# Side-chain replacements in a nanobody designed against a Vibrio YheU family protein

Target, a YheU family protein from Vibrio: MRIPHHLLSEETFESLVSQFVSEVEGSDLDPTLFSDRVQSAKDLIEKGEIIILFSEMEEAPFLLTKSQCIERFKRIPEYLS

Starting nanobody, numbered sequentially like the target: QVQLQESGGGLVQAGGSLRLSCAGSGRFSSSYVLAWFRQAPGKEREFVSSILWDLDFTVYRDSVKGRFTIARDNAANAVYLQMNSLKPEDTAVYYCAAKRLGSREYYWGQGTQVTVSS

The structures and outcomes described here come from computational prediction, and no binding was measured.

## Asp54Pro and Phe57Leu

In the binder's CDR2, Asp54 hydrogen-bonds to target Thr65, while Phe57 rests against target Val24, Ser40, Ala41 and Leu44. The mutant is a poorer predicted binder than the starting design, which remains the reference. No reliable complex emerges. Proline constrains the backbone and leucine offers less surface than phenylalanine, so either could be responsible.

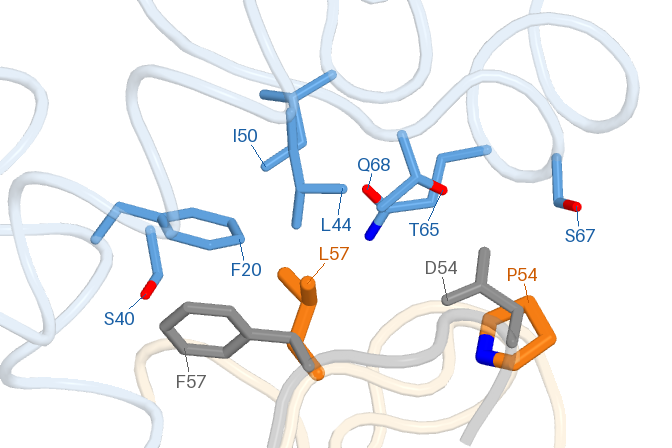
Asp54Pro and Phe57Leu overlaid on the reference pose near target Leu44 and Thr65, with old side chains gray, new ones orange and target residues blue. The close-ups each come from a single predicted structure, whose polar contacts are dashed; a bond that most other predictions lack is treated as absent in the text.

## Leu55Ile and Leu101Arg

Binder Leu55 in CDR2 contacts target Leu44, Glu49, Ile50 and Thr65; Leu101 in CDR3 contacts target Phe20 and Glu23. The pair is predicted to improve binding and becomes the reference. Ile55 retains only target Ile50 and Thr65. Arg101 keeps its predecessor's partners, adding a salt bridge to target Glu23 and a hydrogen bond to the target's Leu63 backbone. Arginine's hydrocarbon stem and charged tip plausibly suit this mixed surface, though its contribution is not isolated.

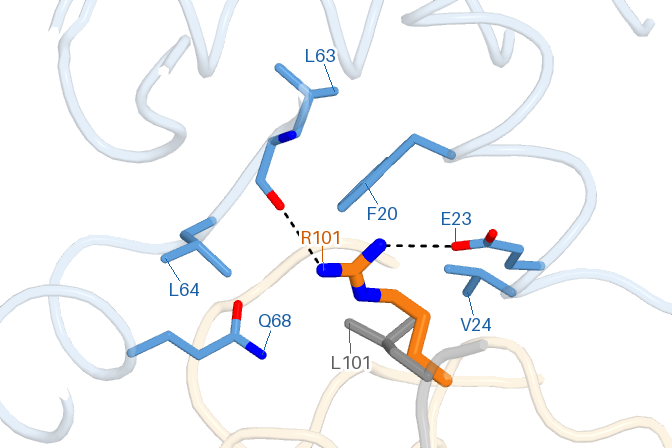
Leu101Arg beside target Phe20, Glu23 and Leu63.

## Ser30Tyr and Ile55Gly

In CDR1, binder Ser30 touches target Ser67 and hydrogen-bonds to target Glu71; binder Ile55 meets the target strand at Ile50 and Thr65. This mutant comes out behind in the prediction. Tyr30 reaches target Leu64, Gln68 and Arg72 instead, while Gly55 makes no lasting contact. The lost hydrophobic packing may outweigh anything the tyrosine adds.

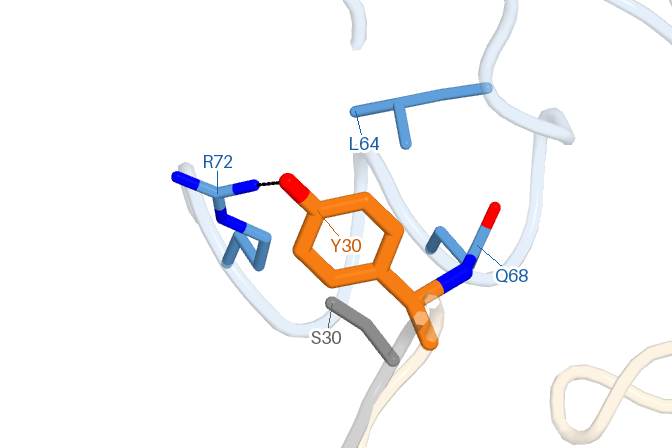
Ser30Tyr near target Leu64, Gln68 and Arg72, with the old binder overlaid on the new pose.

## Leu52Gln and Tyr106Phe

Binder Leu52 in CDR2 lies against target Phe20 and Val24, and Tyr106 in CDR3 grazes that same valine. The result is a large predicted loss, with no dependable docking. A polar amide probably suits this hydrophobic patch badly, but removing the tyrosine hydroxyl may also matter.

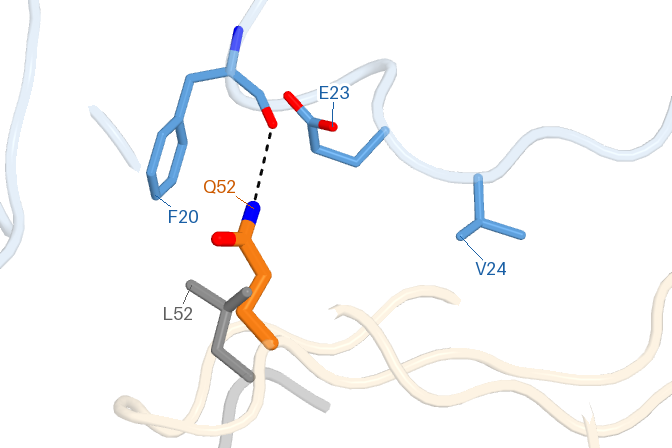
Leu52Gln by target Phe20, Glu23 and Val24.

## Leu52Ile and Arg101Tyr

Binder Leu52 covers target Phe20 and Val24, while Arg101 pairs with target Glu23. Together the replacements are predicted to impair binding, and the pose becomes uncertain. Tyrosine cannot form the salt bridge, and isoleucine branches closer to the backbone than leucine; either difference could disturb the fit.

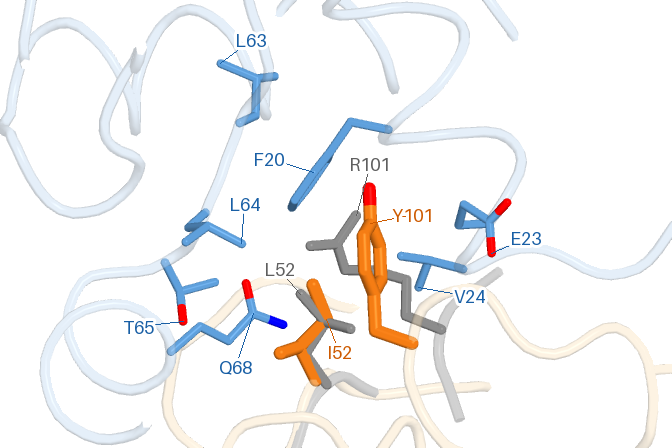
Leu52Ile and Arg101Tyr among target Phe20, Glu23, Val24 and Leu63.

## Ser30Ala and Gly102Asp

Binder Ser30 hydrogen-bonds to target Glu71, and Gly102 in CDR3 only brushes target Glu23. The mutant is a better predicted binder and takes over as the reference. Ala30 nestles against target Ser67, Gln68 and Glu71, with its backbone hydrogen-bonding to the last two. Asp102 has no persistent partner. A small residue may let CDR1 sit closely on this helix, although an indirect effect of Asp102 is possible.

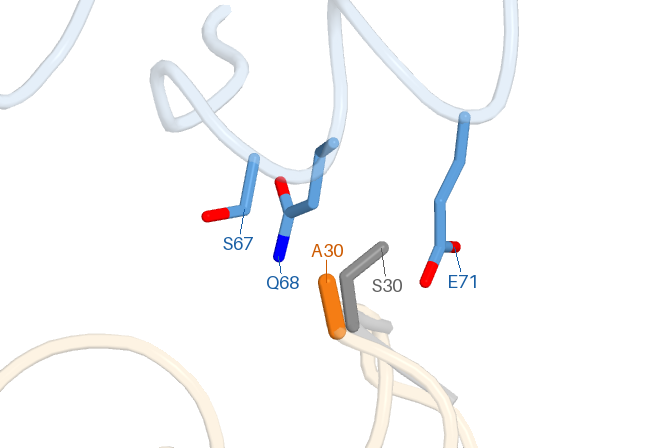
Ser30Ala alongside target Ser67, Gln68 and Glu71.

## Ser31Ala and Val33Leu

Within the binder's CDR1, Ser31 skims target Gln68 and Glu71, and Val33 contacts target Val24. Replacing both is predicted to impair binding severely, leaving no trustworthy pose. Leucine may crowd a space that fits valine, or the serine hydroxyl may help shape the loop.

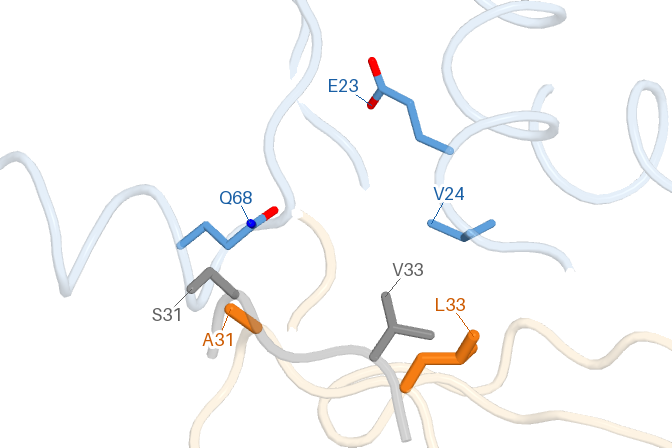
Ser31Ala and Val33Leu near target Glu23, Val24 and Gln68.

## Asp54Asn and Val59Ser

Binder Asp54 hydrogen-bonds to target Thr65 and touches Ser67; Val59, also in CDR2, lies against target Glu25 and Arg37. This pair gives a predicted gain and is carried forward as the reference. Ser59 hydrogen-bonds to target Arg37, while Asn54 only grazes target Ser67. Binder Ile55 now also reaches target Leu44 and Glu49. Removing a negative charge near an acidic target, or letting CDR2 settle differently, could explain the gain.

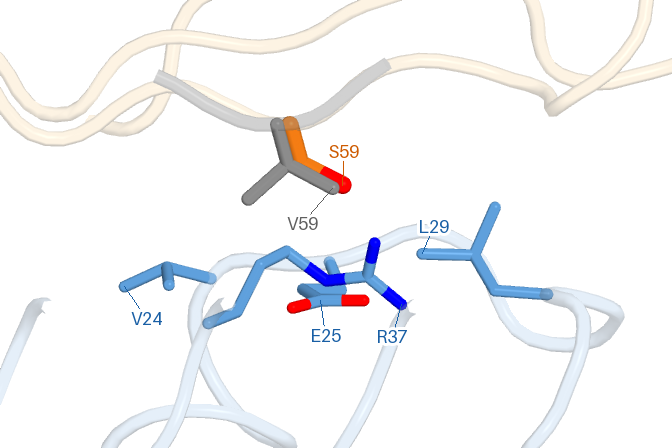
Val59Ser near target Glu25 and Arg37.

## Ser31Gln and Arg101Val

Binder Ser31 lightly touches target Gln68 and Glu71. Arg101 engages target Phe20, Glu23, Leu63 and now Gln68. The mutant falls far behind in the prediction and cannot be placed reliably. Valine has neither the reach nor the charge to maintain the arginine's bonds, a likely cost, though Gln31 may contribute.

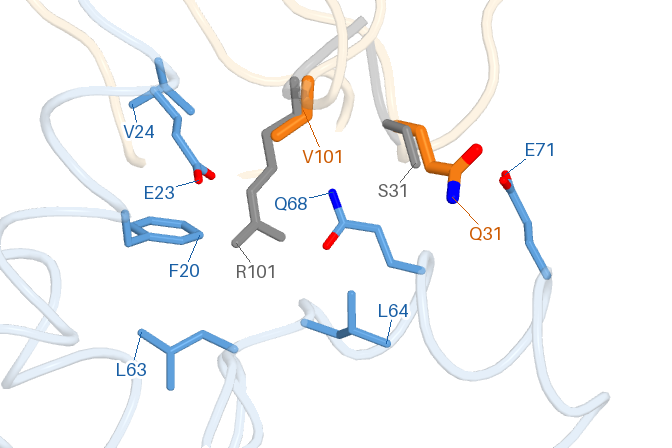
Ser31Gln and Arg101Val overlaid on the reference pose near target Glu23, Leu63 and Gln68.

## Ser31Thr and Phe57Leu

Binder Ser31 sits at the edge of the interface, whereas Phe57 now spans target Phe20, Val21, Val24, Arg37, Ser40, Ala41 and Leu44. This is a much poorer predicted binder, without a well-defined pose. Both mutants containing Leu57 lose ground, suggesting that this broad helical surface needs the ring, but each carries another replacement.

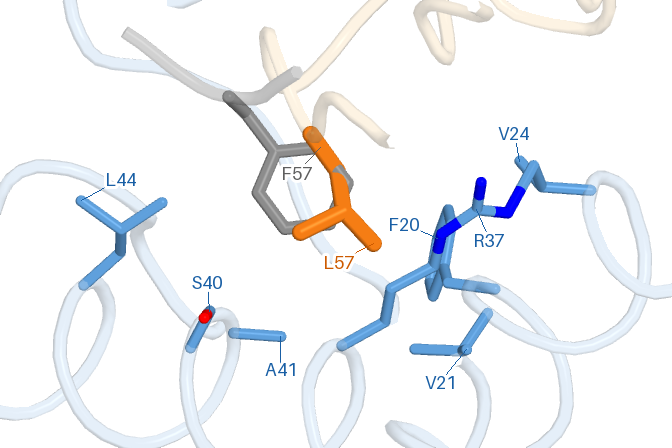
Phe57Leu amid target Phe20, Val24, Arg37 and Leu44.

## Ser29Arg and Val33Met

In CDR1, binder Ser29 makes glancing contact with target Glu71, and Val33 meets target Val24. A large predicted loss follows, and no convincing complex forms. Methionine, like leucine, may be too long for position 33. Arginine might seem a natural partner for the glutamate, but it could also disturb the loop.

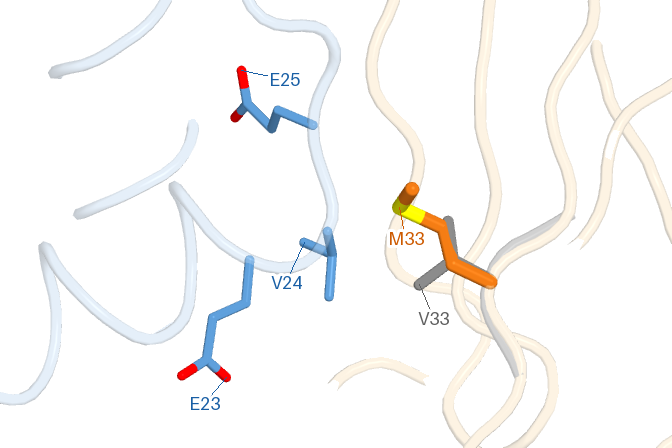
Val33Met overlaid on the reference pose by target Glu23, Val24 and Glu25.

## Asp56Asn and Ser59Ala

Binder Asp56 in CDR2 brushes target Leu44, while Ser59 touches target Glu25 and hydrogen-bonds to Arg37. Predicted binding is essentially unchanged, so the reference stays. Asn56 remains peripheral, and Ala59 keeps the glutamate contact but loses the hydrogen bond. Unless the replacements offset each other, that bond is worth little, and small size may matter more at position 59.

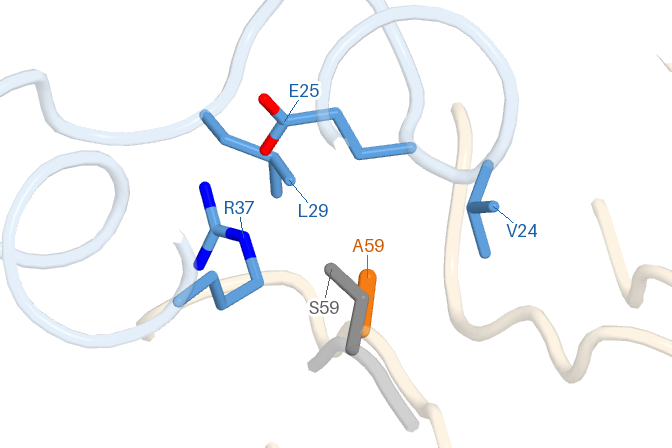
Ser59Ala near target Glu25 and Arg37.

## Ser29Gly and Leu52Ile

Binder Ser29 just reaches target Glu71, and Leu52 adjoins target Phe20 and Val24. The mutant comes out far behind in the prediction, with its placement unresolved. Isoleucine may fit the patch poorly, but glycine could equally loosen CDR1.

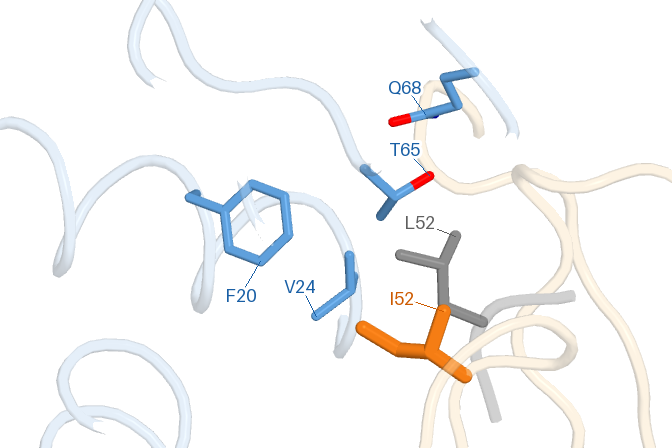
Leu52Ile near target Phe20 and Val24.

## Ser50Phe

Binder Ser50 in CDR2 hydrogen-bonds to the backbone of target Val24. This single replacement is predicted to improve binding, and the mutant becomes the reference. The ring gives up the hydrogen bond but lies against target Val24, Leu29 and Arg37. In the binder's framework, Phe37 gains contact with target Leu29 and Phe47 with target Arg37, while a few contacts elsewhere lapse. Phe50 probably fills an underused space, completing an aromatic cluster whose buried surface outweighs those losses.

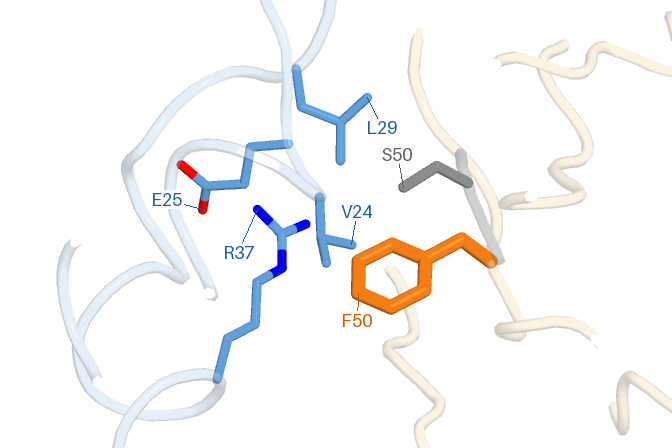
Ser50Phe among target Val24, Leu29 and Arg37.

## Phe57Arg and Arg101Phe

Binder Phe57 covers the patch around target Val24 and Leu44, and Arg101 holds the salt bridge to target Glu23. Exchanging these side chains is predicted to impair binding greatly. The nanobody docks differently: Phe101 takes over much of the old Phe57 site, and Arg57 pairs with target Asp43. The patch appears to attract a phenylalanine, but supplying it from CDR3 presumably sacrifices the fit elsewhere.

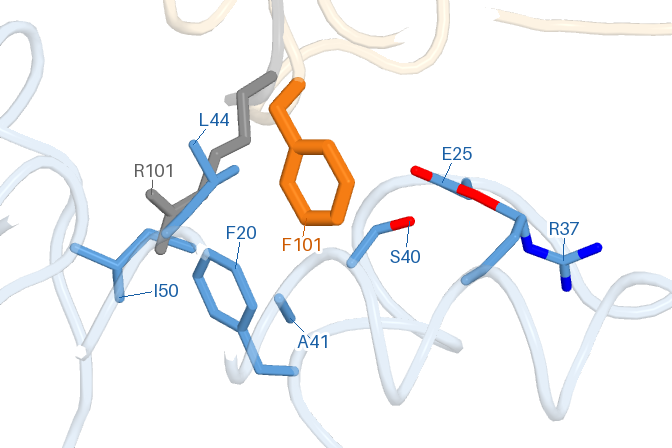
Arg101Phe near target Phe20, Ala41 and Leu44, with the old binder overlaid on the new pose.

## Ser31Tyr and Tyr106Leu

Binder Ser31 grazes target Gln68. Tyr106 now lies along target Asp28 and Leu29, hydrogen-bonding to the target's Val24 backbone and, through its own backbone, to Asp28. The mutant is a far poorer predicted binder and has no credible pose. Leucine lacks both ring and hydroxyl, which may weaken the hold on this target loop; the bulk of Tyr31 is another possible cause.

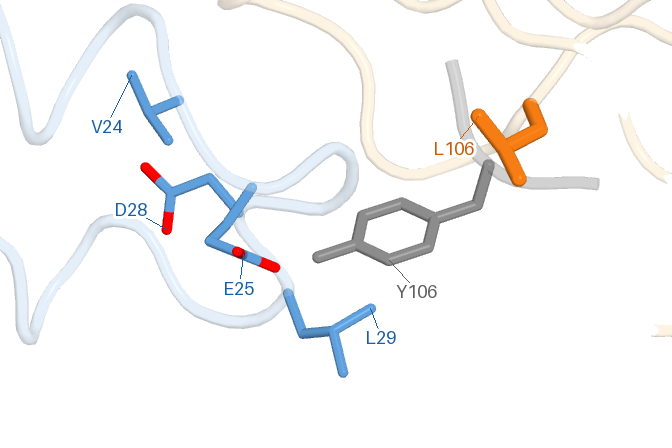
Tyr106Leu beside target Val24, Asp28 and Leu29.

## Arg101Ser and Tyr106Arg

In the binder's CDR3, Arg101 bonds to target Glu23, Leu63 and Gln68, while Tyr106 contacts target Val24, Asp28 and Leu29. The predicted loss is large, and docking is again uncertain. Serine is probably too short for the arginine's partners, and a flexible arginine is unlikely to reproduce the tyrosine's packing.

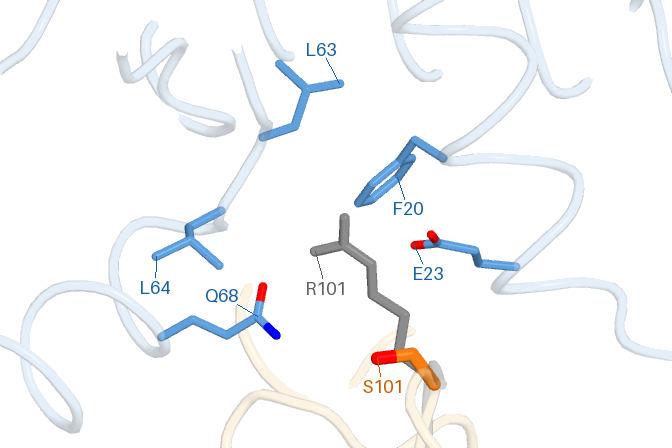
Arg101Ser overlaid on the reference pose near target Glu23, Leu63 and Gln68.

## Ala30Val and Phe57Tyr

Binder Ala30 sits against target Ser67 and Gln68, and Phe57 rests on the largely hydrophobic patch around target Phe20 and Leu44. Although both replacements are chemically modest, the mutant comes out well behind in the prediction, with no reliable pose. Valine may crowd the helix, or the tyrosine hydroxyl may be buried without a partner.

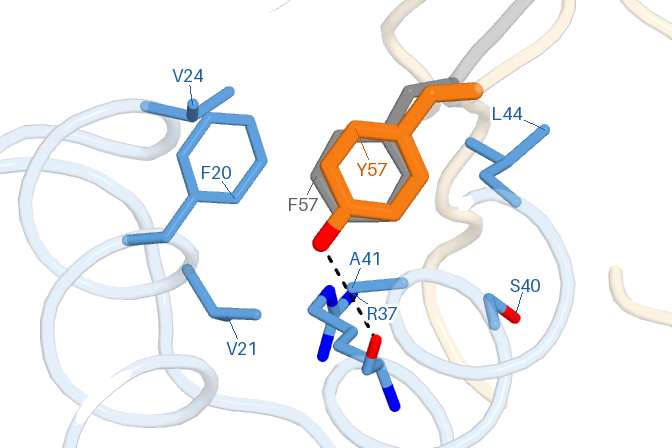
Ala30Val's companion replacement, Phe57Tyr, among target Phe20, Val24, Ala41 and Leu44.

## Ser29Gly

Binder Ser29 has only its faint contact with target Glu71. On its own, this replacement produces a large predicted loss. Gly29 makes no stable contact, binder Phe37 and Phe50 lose target Leu29, and binder Asn54 loses target Ser67. The serine's own contact cannot explain so much; it may instead support the shape of CDR1. Gly29 could therefore account for the earlier loss alongside Leu52Ile.

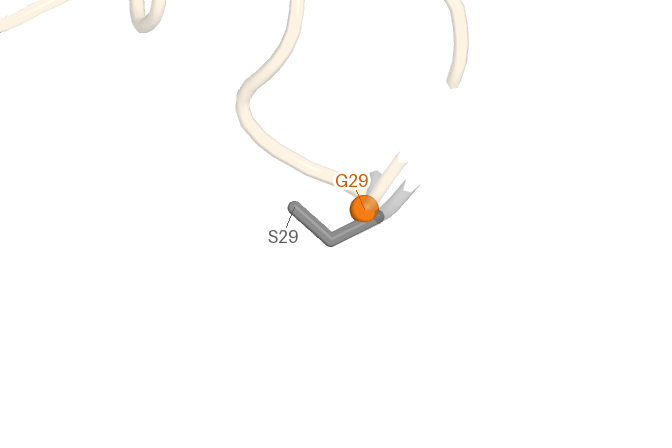
Ser29Gly, with the old binder overlaid on the new pose and no target residue close enough to draw.

## What the target wants from a binder

The best design is the reference established by Ser50Phe, which also carries Ser30Ala, Asp54Asn, Leu55Ile, Val59Ser, Leu101Arg and Gly102Asp. It is a much better predicted binder than the starting nanobody, and its interface is modelled with confidence.

Final sequence: QVQLQESGGGLVQAGGSLRLSCAGSGRFSASYVLAWFRQAPGKEREFVSFILWNIDFTSYRDSVKGRFTIARDNAANAVYLQMNSLKPEDTAVYYCAAKRRDSREYYWGQGTQVTVSS

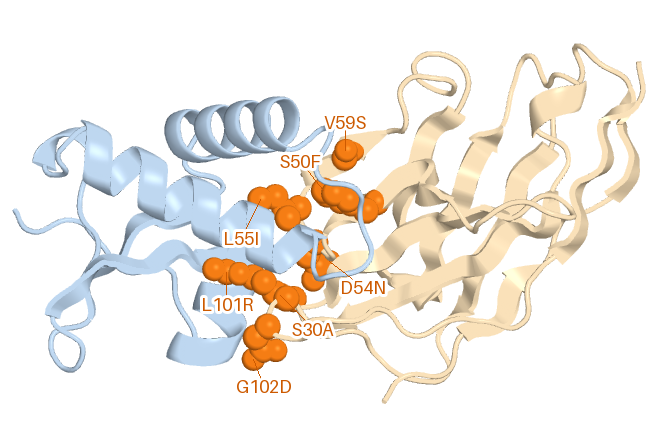
The final complex, with the target pale blue, the binder pale orange and side chains that differ from the start as orange spheres.

The predictions favor a hydrophobic center built around target Val24. Binder Phe57 covers the helical patch from target Phe20 to Leu44, and Phe50 joins Phe37 and Phe47 around target Leu29. Binder Val33 and Leu52 flank target Val24, while Ile55 reaches the target's strand.

Around this center, they favor side chains that combine packing with polar bonds: binder Arg101 at target Phe20 and Glu23, and Tyr106 along target Asp28 and Leu29. Small residues suit binder positions 30 and 59, and serine is best retained at 29.

The changes to avoid, on these predictions, are glycine at binder positions 29 or 55, longer side chains at 33, and replacement of Ser31, Leu52, Phe57, Arg101 or Tyr106. Only Ser50Phe and Ser29Gly are tested alone, so the other preferences are inferences from paired replacements and modelled contacts.